Designing a small helical binder for a fructose transporter subunit

A histidine on a β-strand, flanked by a glycine-rich loop and a helix bearing both hydrophobic and basic side chains, marks this site. The target is PTS fructose transporter subunit IIA from unclassified Elusimicrobiota, possibly just one domain of it.

Target sequence: MKILDFLAESCVLTELEGKTKKAVVTELVEVLAKKKSQLKNVDKVVEAIMKRESTGSTGIGQGVAIPHAKSEDVTRIVASLGISKAGIDFDSLDGEPVYIIFLMVAPPESISEHLQAIAKISRLLKDKFFRQSLRDAQTPSDIIKIIKEEDEL

Starting binder, 66 residues forming two helices: SNLLEEAAEFFDYSKYVLGRDFEEALEEIQEEIDNNDDLTEEEIEELEEKMKQIRKLKRMLVKEIQ

The predicted pose of the binder on its target:
């Protein structure tokens, strides 16, 4: 599976506006909802993600969070990616701010693909050079190119 | 190097938190197998193969980039 199969360029934000965990989660779900074929009920999906976050932060360290949830509101796996230049307090396990937020929503029936995607992006984001490239990117198109190159190798 | 040692420490956090999602999925699939009498033998085999894949993916939460 390829990350770009579920992450569209239009769902990449190179500069998040939100300043809190819930604000950036909401911002990233709203970006998905701009395409009606992806997601329609923003509040329901945000609630599902925040419920998952409440059992343990997906801020996994090194400036990375992978907020995710299952939802009946999507018919396939969809993702959005946001960069925060200033950093967000995401309750990350290493106590540091998060700068890269990769958000995923999947239908409950797609659990195997959902977990495969979580494992894959988690592994890519452990690479320091990949993280720095994402943070330095100027446009969503640059981010798509960076992901395509790392995901193909 | 120090970067490799730091990555090993943070790797334990990823497994602890993200591993919960994998275990929950395994439990849900097992409950479907145990409780859905309408599953065909082929559908059961597909679910069991999904469980095997999920266990493999959970092990891959451990850092493999060296």
């Amino acid at each position: 599976m390829k990350i770009l199969d579920f992450l569209a360029e239009s769902c990449v934000l190179t500069e998040l506006e939100g300043k809190t965990k819930k604000a950036v989660v909401t911002e990233l779900v709203e970006v998905l909802a701009k395409k009606k074929s992806q997601l329609k009920n923003v509040d329901k999906v945000v609630e599902a993600i925040m419920k998952r976050e409440s059992t343990g932060s997906t801020g996994i360290g090194q400036g990375v969070a992978i907020p995710h949830a299952k939802s009946e509101d999507v018919t396939r796996i969809v993702a959005s990616l946001g960069i925060s230049k200033a950093g967000i307090d995401f309750d990350s396990l290493d106590g540091e701010p998060v700068y890269i937020i990769f958000l995923m929503v999947a239908p409950p029936e797609s659990i195997s693909e959902h977990l495969q995607a979580i494992a894959k992006i988690s592994r890519l984001l452990k690479d320091k050079f990949f993280r720095q490239s994402l943070r330095d990117a100027q446009t969503p198109s640059d981010i798509i190119k960076i992901i395509k190159e790392e995901d193909e190798l | 190097s120090n970067l490799l040692e730091e990555a090993a420490e943070f790797f334990d956090y990823s497994k602890y938190v993200l591993g919960r999602d994998f275990e929950e999925a395994l439990e849900e699939i097992q409950e479907e197998i145990d409780n859905n009498d309408d599953l065909t033998e082929e559908e059961i085999e597909e679910l069991e193969e999904k469980m095997k894949q999920i266990r493999k993916l959970k092990r891959m939460l451990v850092k493999e980039i060296q």

Nothing here is measured: the complexes are computed, and every effect on binding is inferred from their modelled interfaces. Each round mutates the current lead, at first the starting binder, and is compared with it.

1. What does p.Glu28Gln/p.Ile65Gln, one mutation in each helix, do? Predicted binding is about the same, so the starting binder stays. Glu28 forms a salt bridge with target Lys70, which neutral Gln only grazes, and position 65 has no steady contact either way. The salt bridge appears dispensable.

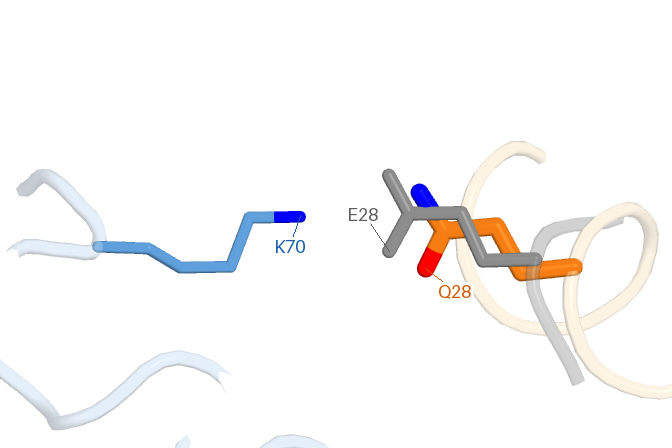
The p.Glu28Gln mutation beside target Lys70, with the old side chain gray, the new one orange and target residues blue. Here and below, any dashes link polar atoms that lie close in one sampled model; the text goes by what most predictions agree on, which may be fewer bonds.

2. How does p.Tyr13Asn in helix 1 fare? Predicted binding is much stronger, making this the current lead. Tyr13 rests against target Leu93. Asn keeps that contact, reaches target Ile60 and hydrogen-bonds to its backbone. Binder Phe10 also gains Ile60, and Glu6 bonds through its backbone to target Gln62. A short amide probably suits the loop's exposed backbone better than a bulky ring does.

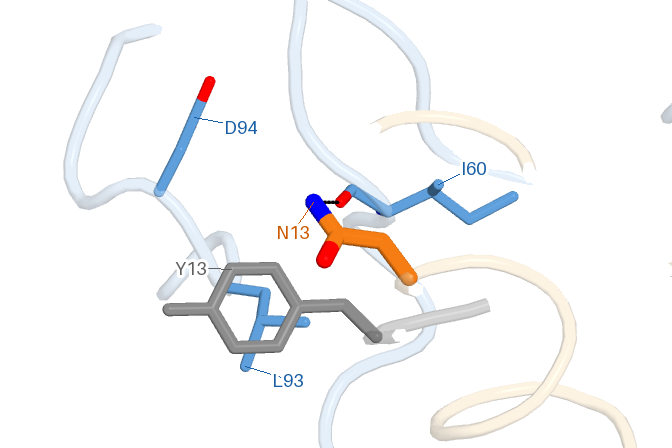
The p.Tyr13Asn mutation with target Ile60, Leu93 and Asp94.

3. What follows from p.Glu64Gln in helix 2? The ranking hardly moves, and the mutation is dropped. Both side chains merely brush target Lys126, so the charge seems to contribute little in this pose.

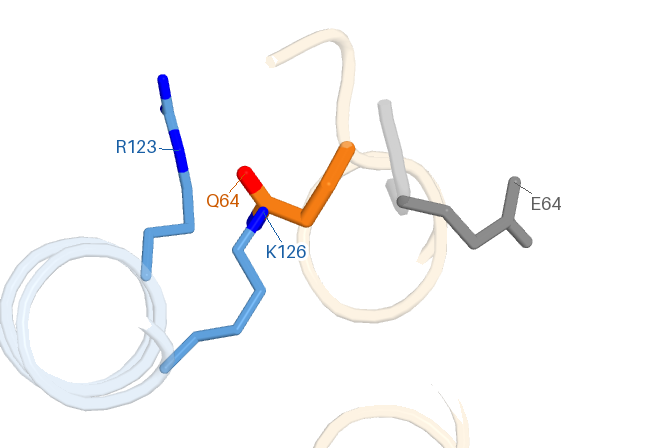
The p.Glu64Gln mutation near target Arg123 and Lys126.

4. What about p.Glu6Trp, early in helix 1? It is predicted to bind far worse and is discarded. Glu6 has a salt bridge to target Lys128 besides its bond to Gln62, whereas Trp finds no steady partner. Binder Phe10 also loses target Ile60 and Gln62. Trading an acid for a large ring may unsettle this end of the helix.

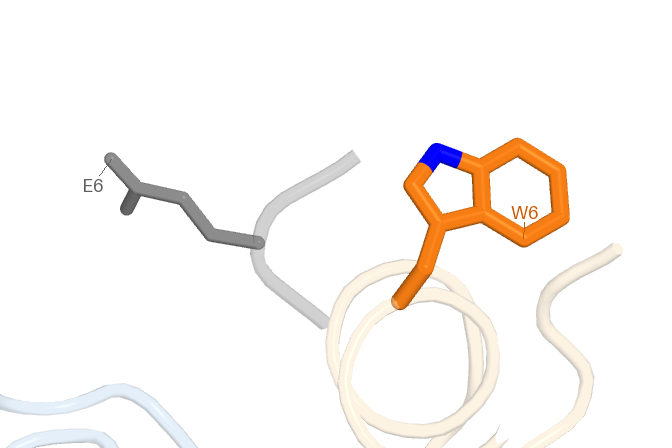
The p.Glu6Trp mutation, with the old binder laid onto the new pose and no target residue close enough to draw.

5. Where does p.Arg20Ile in helix 1 take the design? It outperforms the current lead in silico and replaces it. Arg20 hydrogen-bonds to the backbone of target Thr55, while Ile nestles against target Arg52, Thr55 and Gly56. The pose shifts, and binder Glu6 exchanges its bond to target Gln62 for simple packing. A compact hydrophobic group plausibly fits here better than a positive charge near another arginine.

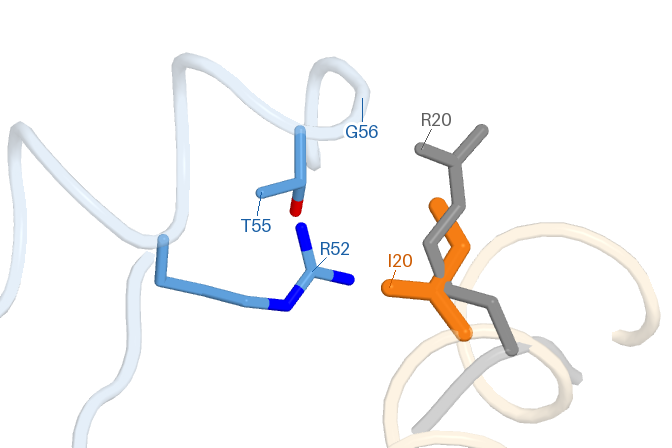
The p.Arg20Ile mutation with target Arg52, Thr55 and Gly56.

6. How does p.Phe10Trp/p.Ile65Leu, spanning both helices, compare? Predicted binding is stronger, and both mutations are carried forward. Phe10 lies among target Ile60, Gly61, Gln62, Val64, Leu125 and Lys126. Trp keeps most of these neighbours and hydrogen-bonds to target Ser122, as binder Ser14 now does too. Ile65 contacts target Ala119 and bonds through its backbone to Lys126, but Leu only skims that helix. The indole, a large ring with a hydrogen-bond donor, is a tempting explanation, though neither mutation is tested alone.

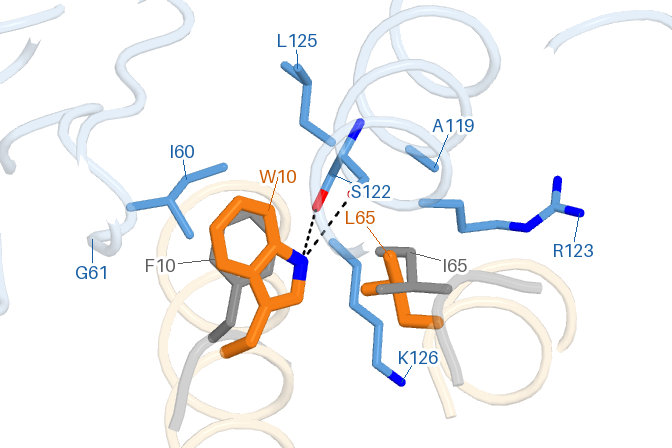
The p.Phe10Trp/p.Ile65Leu mutations with target Ile60, Gly61, Ala119, Ser122, Arg123, Leu125 and Lys126.

7. What happens with p.Glu64Phe in helix 2? It ranks far lower and is set aside. In the current lead Glu64 forms a salt bridge with target Arg123; with Phe, the binder cannot be placed reliably. Since Gln is tolerated in round 3, albeit in an earlier design, the trouble may be hydrophobic bulk as much as lost charge.

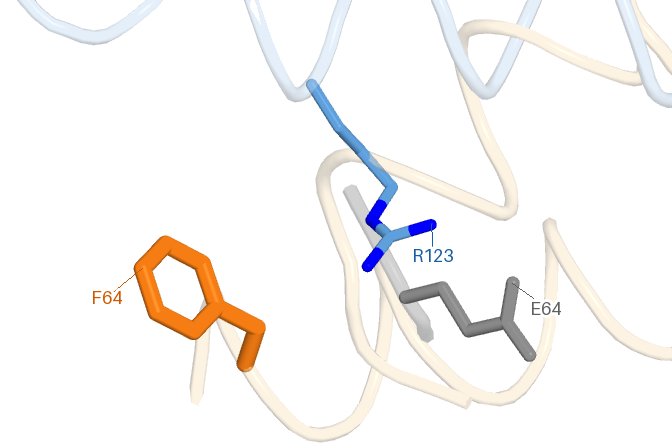
The p.Glu64Phe variant laid onto the earlier design's pose, beside target Arg123.

8. What comes of p.Val17Ile/p.Phe22Tyr/p.Glu31Asp, all in helix 1? Predicted binding is essentially unchanged, and the current lead holds. Ile17 retains valine's backbone bond to target Arg52 and contact with Thr58, adding Ile60 and Leu93. Tyr22 meets target Leu115 more lightly than Phe does, and position 31 has no steady partner in either form. Extra contacts need not raise the ranking.

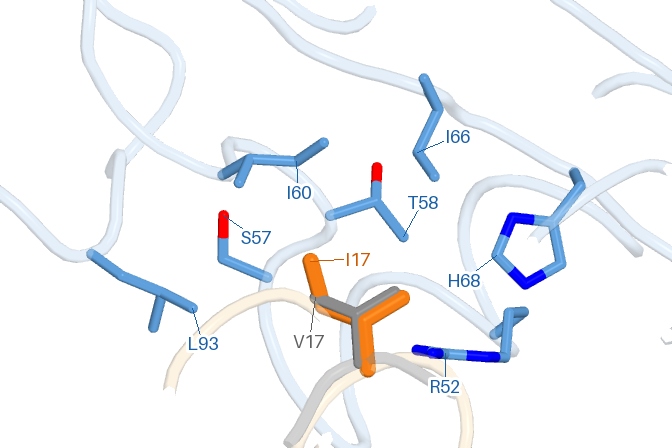
The p.Val17Ile mutation among target Arg52, Thr58, Ile60, Ile66, His68 and Leu93.

9. How does helix 1 respond to p.Trp10Tyr/p.Asn13Glu? Predicted binding is much weaker, so neither mutation is kept. The pose shifts: Tyr10 abandons the tryptophan's pocket and its bonds to target Ser122 for Leu93, and Glu13 makes no steady contact. Unlike Asn, a charged Glu side chain cannot donate a hydrogen bond to the backbone of target Ile60, but either change could be responsible.

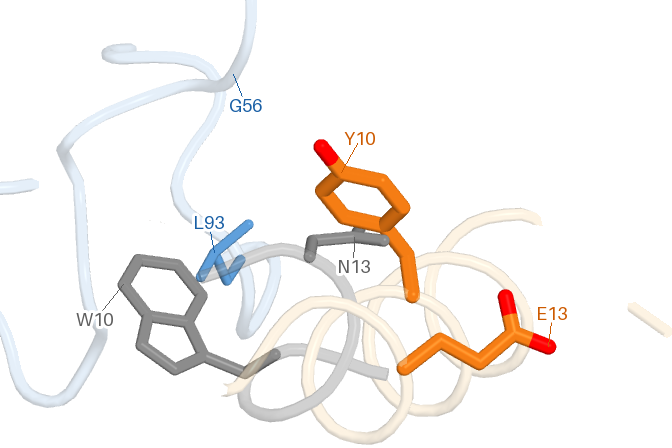
The p.Trp10Tyr/p.Asn13Glu mutations near target Gly56 and Leu93, with the old binder laid onto the new pose.

10. And p.Phe22Tyr/p.Glu24Thr, further along that helix? The pair underperforms in silico and is left behind. Either ring at position 22 leans on target Leu115, while Thr24 loses the glutamate's faint contact with target Lys70. Losing an acid near a lysine might matter, but these small contact changes do not really explain the result.

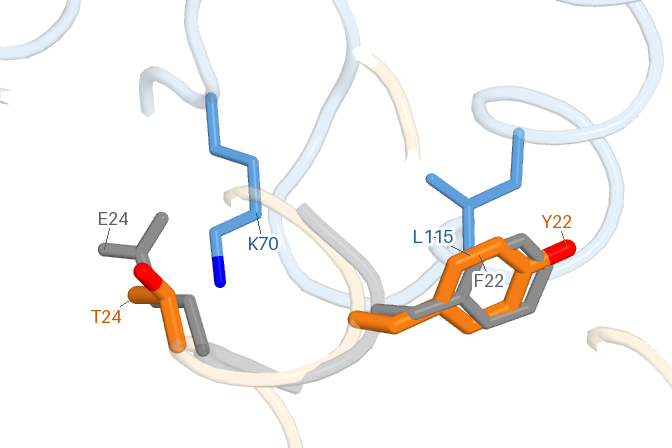
The p.Phe22Tyr/p.Glu24Thr mutations with target Lys70 and Leu115.

11. What is the effect of p.Val17Leu/p.Leu18Ala in the middle of helix 1? The design is predicted to bind far worse and is rejected. Val17 normally meets target Arg52 and Thr58, and Leu18 covers target Leu115 and Ile118; the variant yields no trustworthy arrangement. Ala may leave a hydrophobic gap, or Leu may fit poorly where β-branched Val and Ile are accepted.

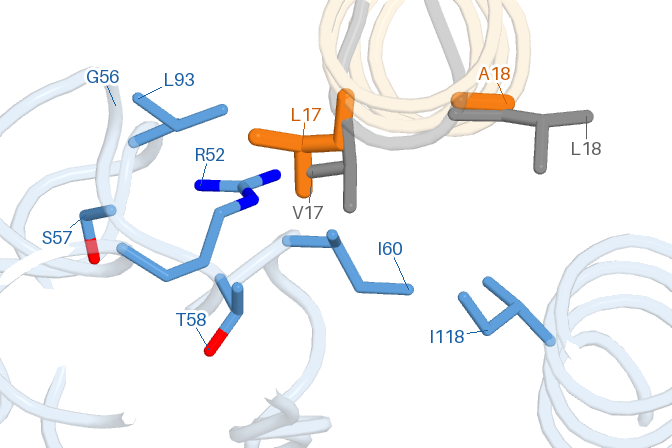
The p.Val17Leu/p.Leu18Ala mutations with target Arg52, Thr58, Ile60, Leu93 and Ile118.

12. How does p.Asn13Leu/p.Leu18Arg/p.Leu65Lys, across both helices, turn out? It ranks much lower, leaving the current lead in place. Its position on the target is again uncertain. Leu13 cannot make the asparagine's side-chain bond to target Ile60, and Arg18 brings charge where Leu meets target Leu115 and Ile118. Lys65 replaces a light contact near basic target Arg123 and Lys126. Any of these could contribute.

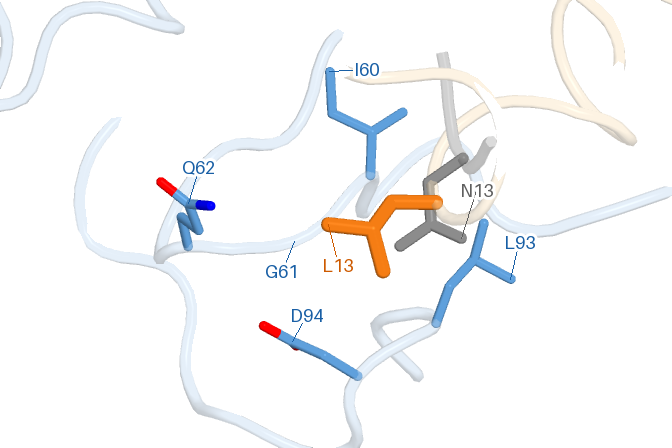
The p.Asn13Leu mutation with target Ile60, Gly61, Gln62, Leu93 and Asp94.

13. What about p.Asp12Ala in helix 1 together with p.Ile54Leu/p.Met60Lys in helix 2? This design is predicted to bind better and becomes the current lead. None of the replaced residues has a steady target contact, and of the new ones only Leu54 grazes target Ser112 and Leu115. The contacts leave the gain unexplained. Ala and Leu favor helices more than Asp and Ile do, which might help.

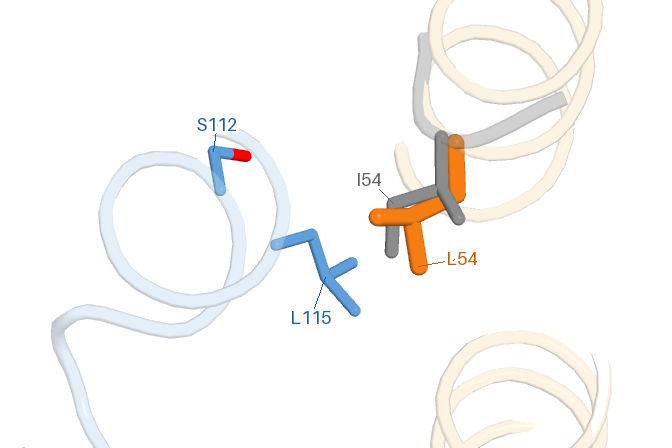
The p.Ile54Leu mutation near target Ser112 and Leu115.

14. What does p.Ser14Ala/p.Asp38Glu, in helix 1 and the connecting loop, bring? It ranks level with the current lead and is not adopted. Ala14 gives up the serine's hydrogen bond to target Ser122, just brushing it and Ile60, while neither acid at position 38 engages the target. That bond looks optional.

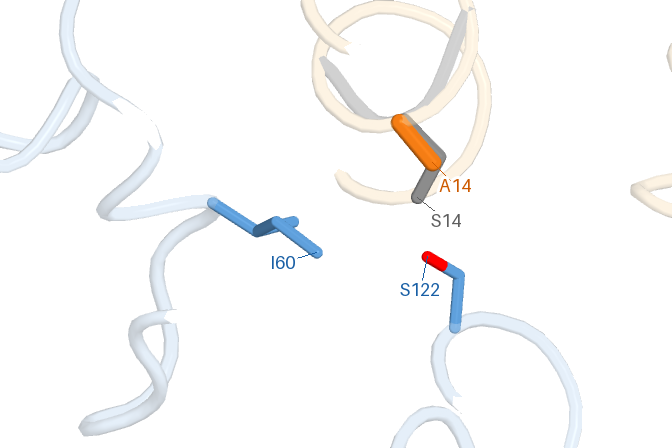
The p.Ser14Ala mutation with target Ile60 and Ser122.

15. How does p.Gly19Thr in helix 1 perform? Predicted binding stays much the same, so Gly remains. Neither residue has a steady target partner, which probably explains the tolerance. Binder Ser14 loses its bond to target Ser122 and settles against Ile60.

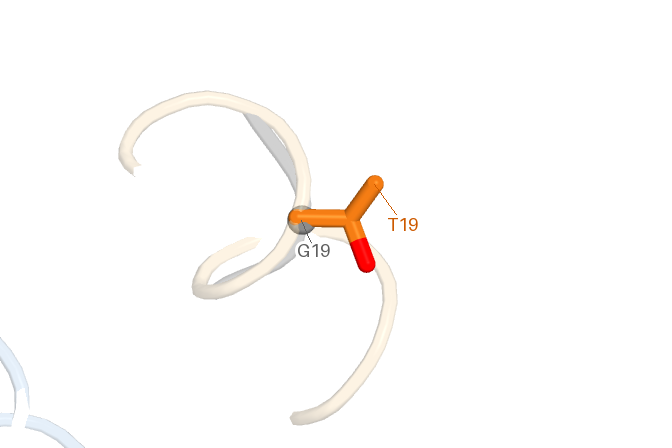
The p.Gly19Thr mutation, with no target residue close enough to draw.

16. What happens when p.Ser14Ala/p.Val17Ile/p.Phe22Tyr are combined in helix 1? The ranking is about even, and the current lead stands. Ala14 again forfeits the bond to target Ser122, Ile17 adds target Ile60 and Leu93 to valine's contacts, and Tyr22, like Phe, sits against target Leu115. These conservative swaps seem to be accommodated without net benefit.

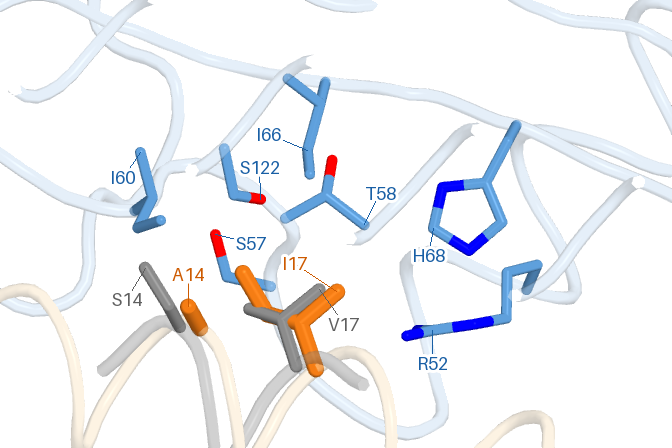
The p.Val17Ile and p.Ser14Ala mutations with target Arg52, Thr58, Ile60, Ile66, His68 and Ser122.

The best design overall comes from round 13 and carries p.Phe10Trp/p.Asp12Ala/p.Tyr13Asn/p.Arg20Ile/p.Ile54Leu/p.Met60Lys/p.Ile65Leu. It is predicted to bind far better than the starting binder, with a confidently modelled interface.

Final sequence: SNLLEEAAEWFANSKYVLGIDFEEALEEIQEEIDNNDDLTEEEIEELEEKMKQLRKLKRKLVKELQ

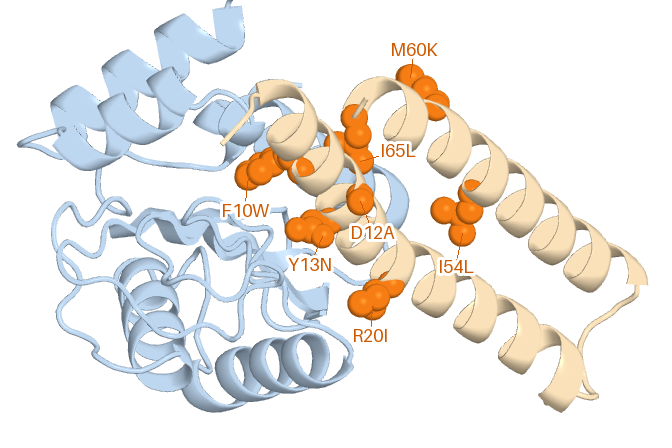
The whole final complex, with the target pale blue, the binder pale orange and side chains that differ from the start as orange spheres.

The predictions favor an interface carried mainly by helix 1. The clearest single gains come from a short amide at binder position 13, bonding to the backbone of target Ile60, and a compact hydrophobic residue at 20, against target Arg52, Thr55 and Gly56. With less direct evidence, they favor Trp at 10 beside target Ser122 and Leu125, Val or Ile at 17, and Leu at 18 over target Leu115 and Ile118. Binder Asp21 pairs with target Arg52 and His68, and binder Leu57 and Leu61 line the helix around target Gln116, though none of these binder positions is varied.

Binder positions 14, 19 and 28 appear forgiving. The predictions disfavor replacing the glutamates at 6 and 64 with aromatic rings. They also suggest avoiding Tyr at 10, Glu or Leu at 13, Leu at 17, and Ala or Arg at 18, although these are seen only in combinations.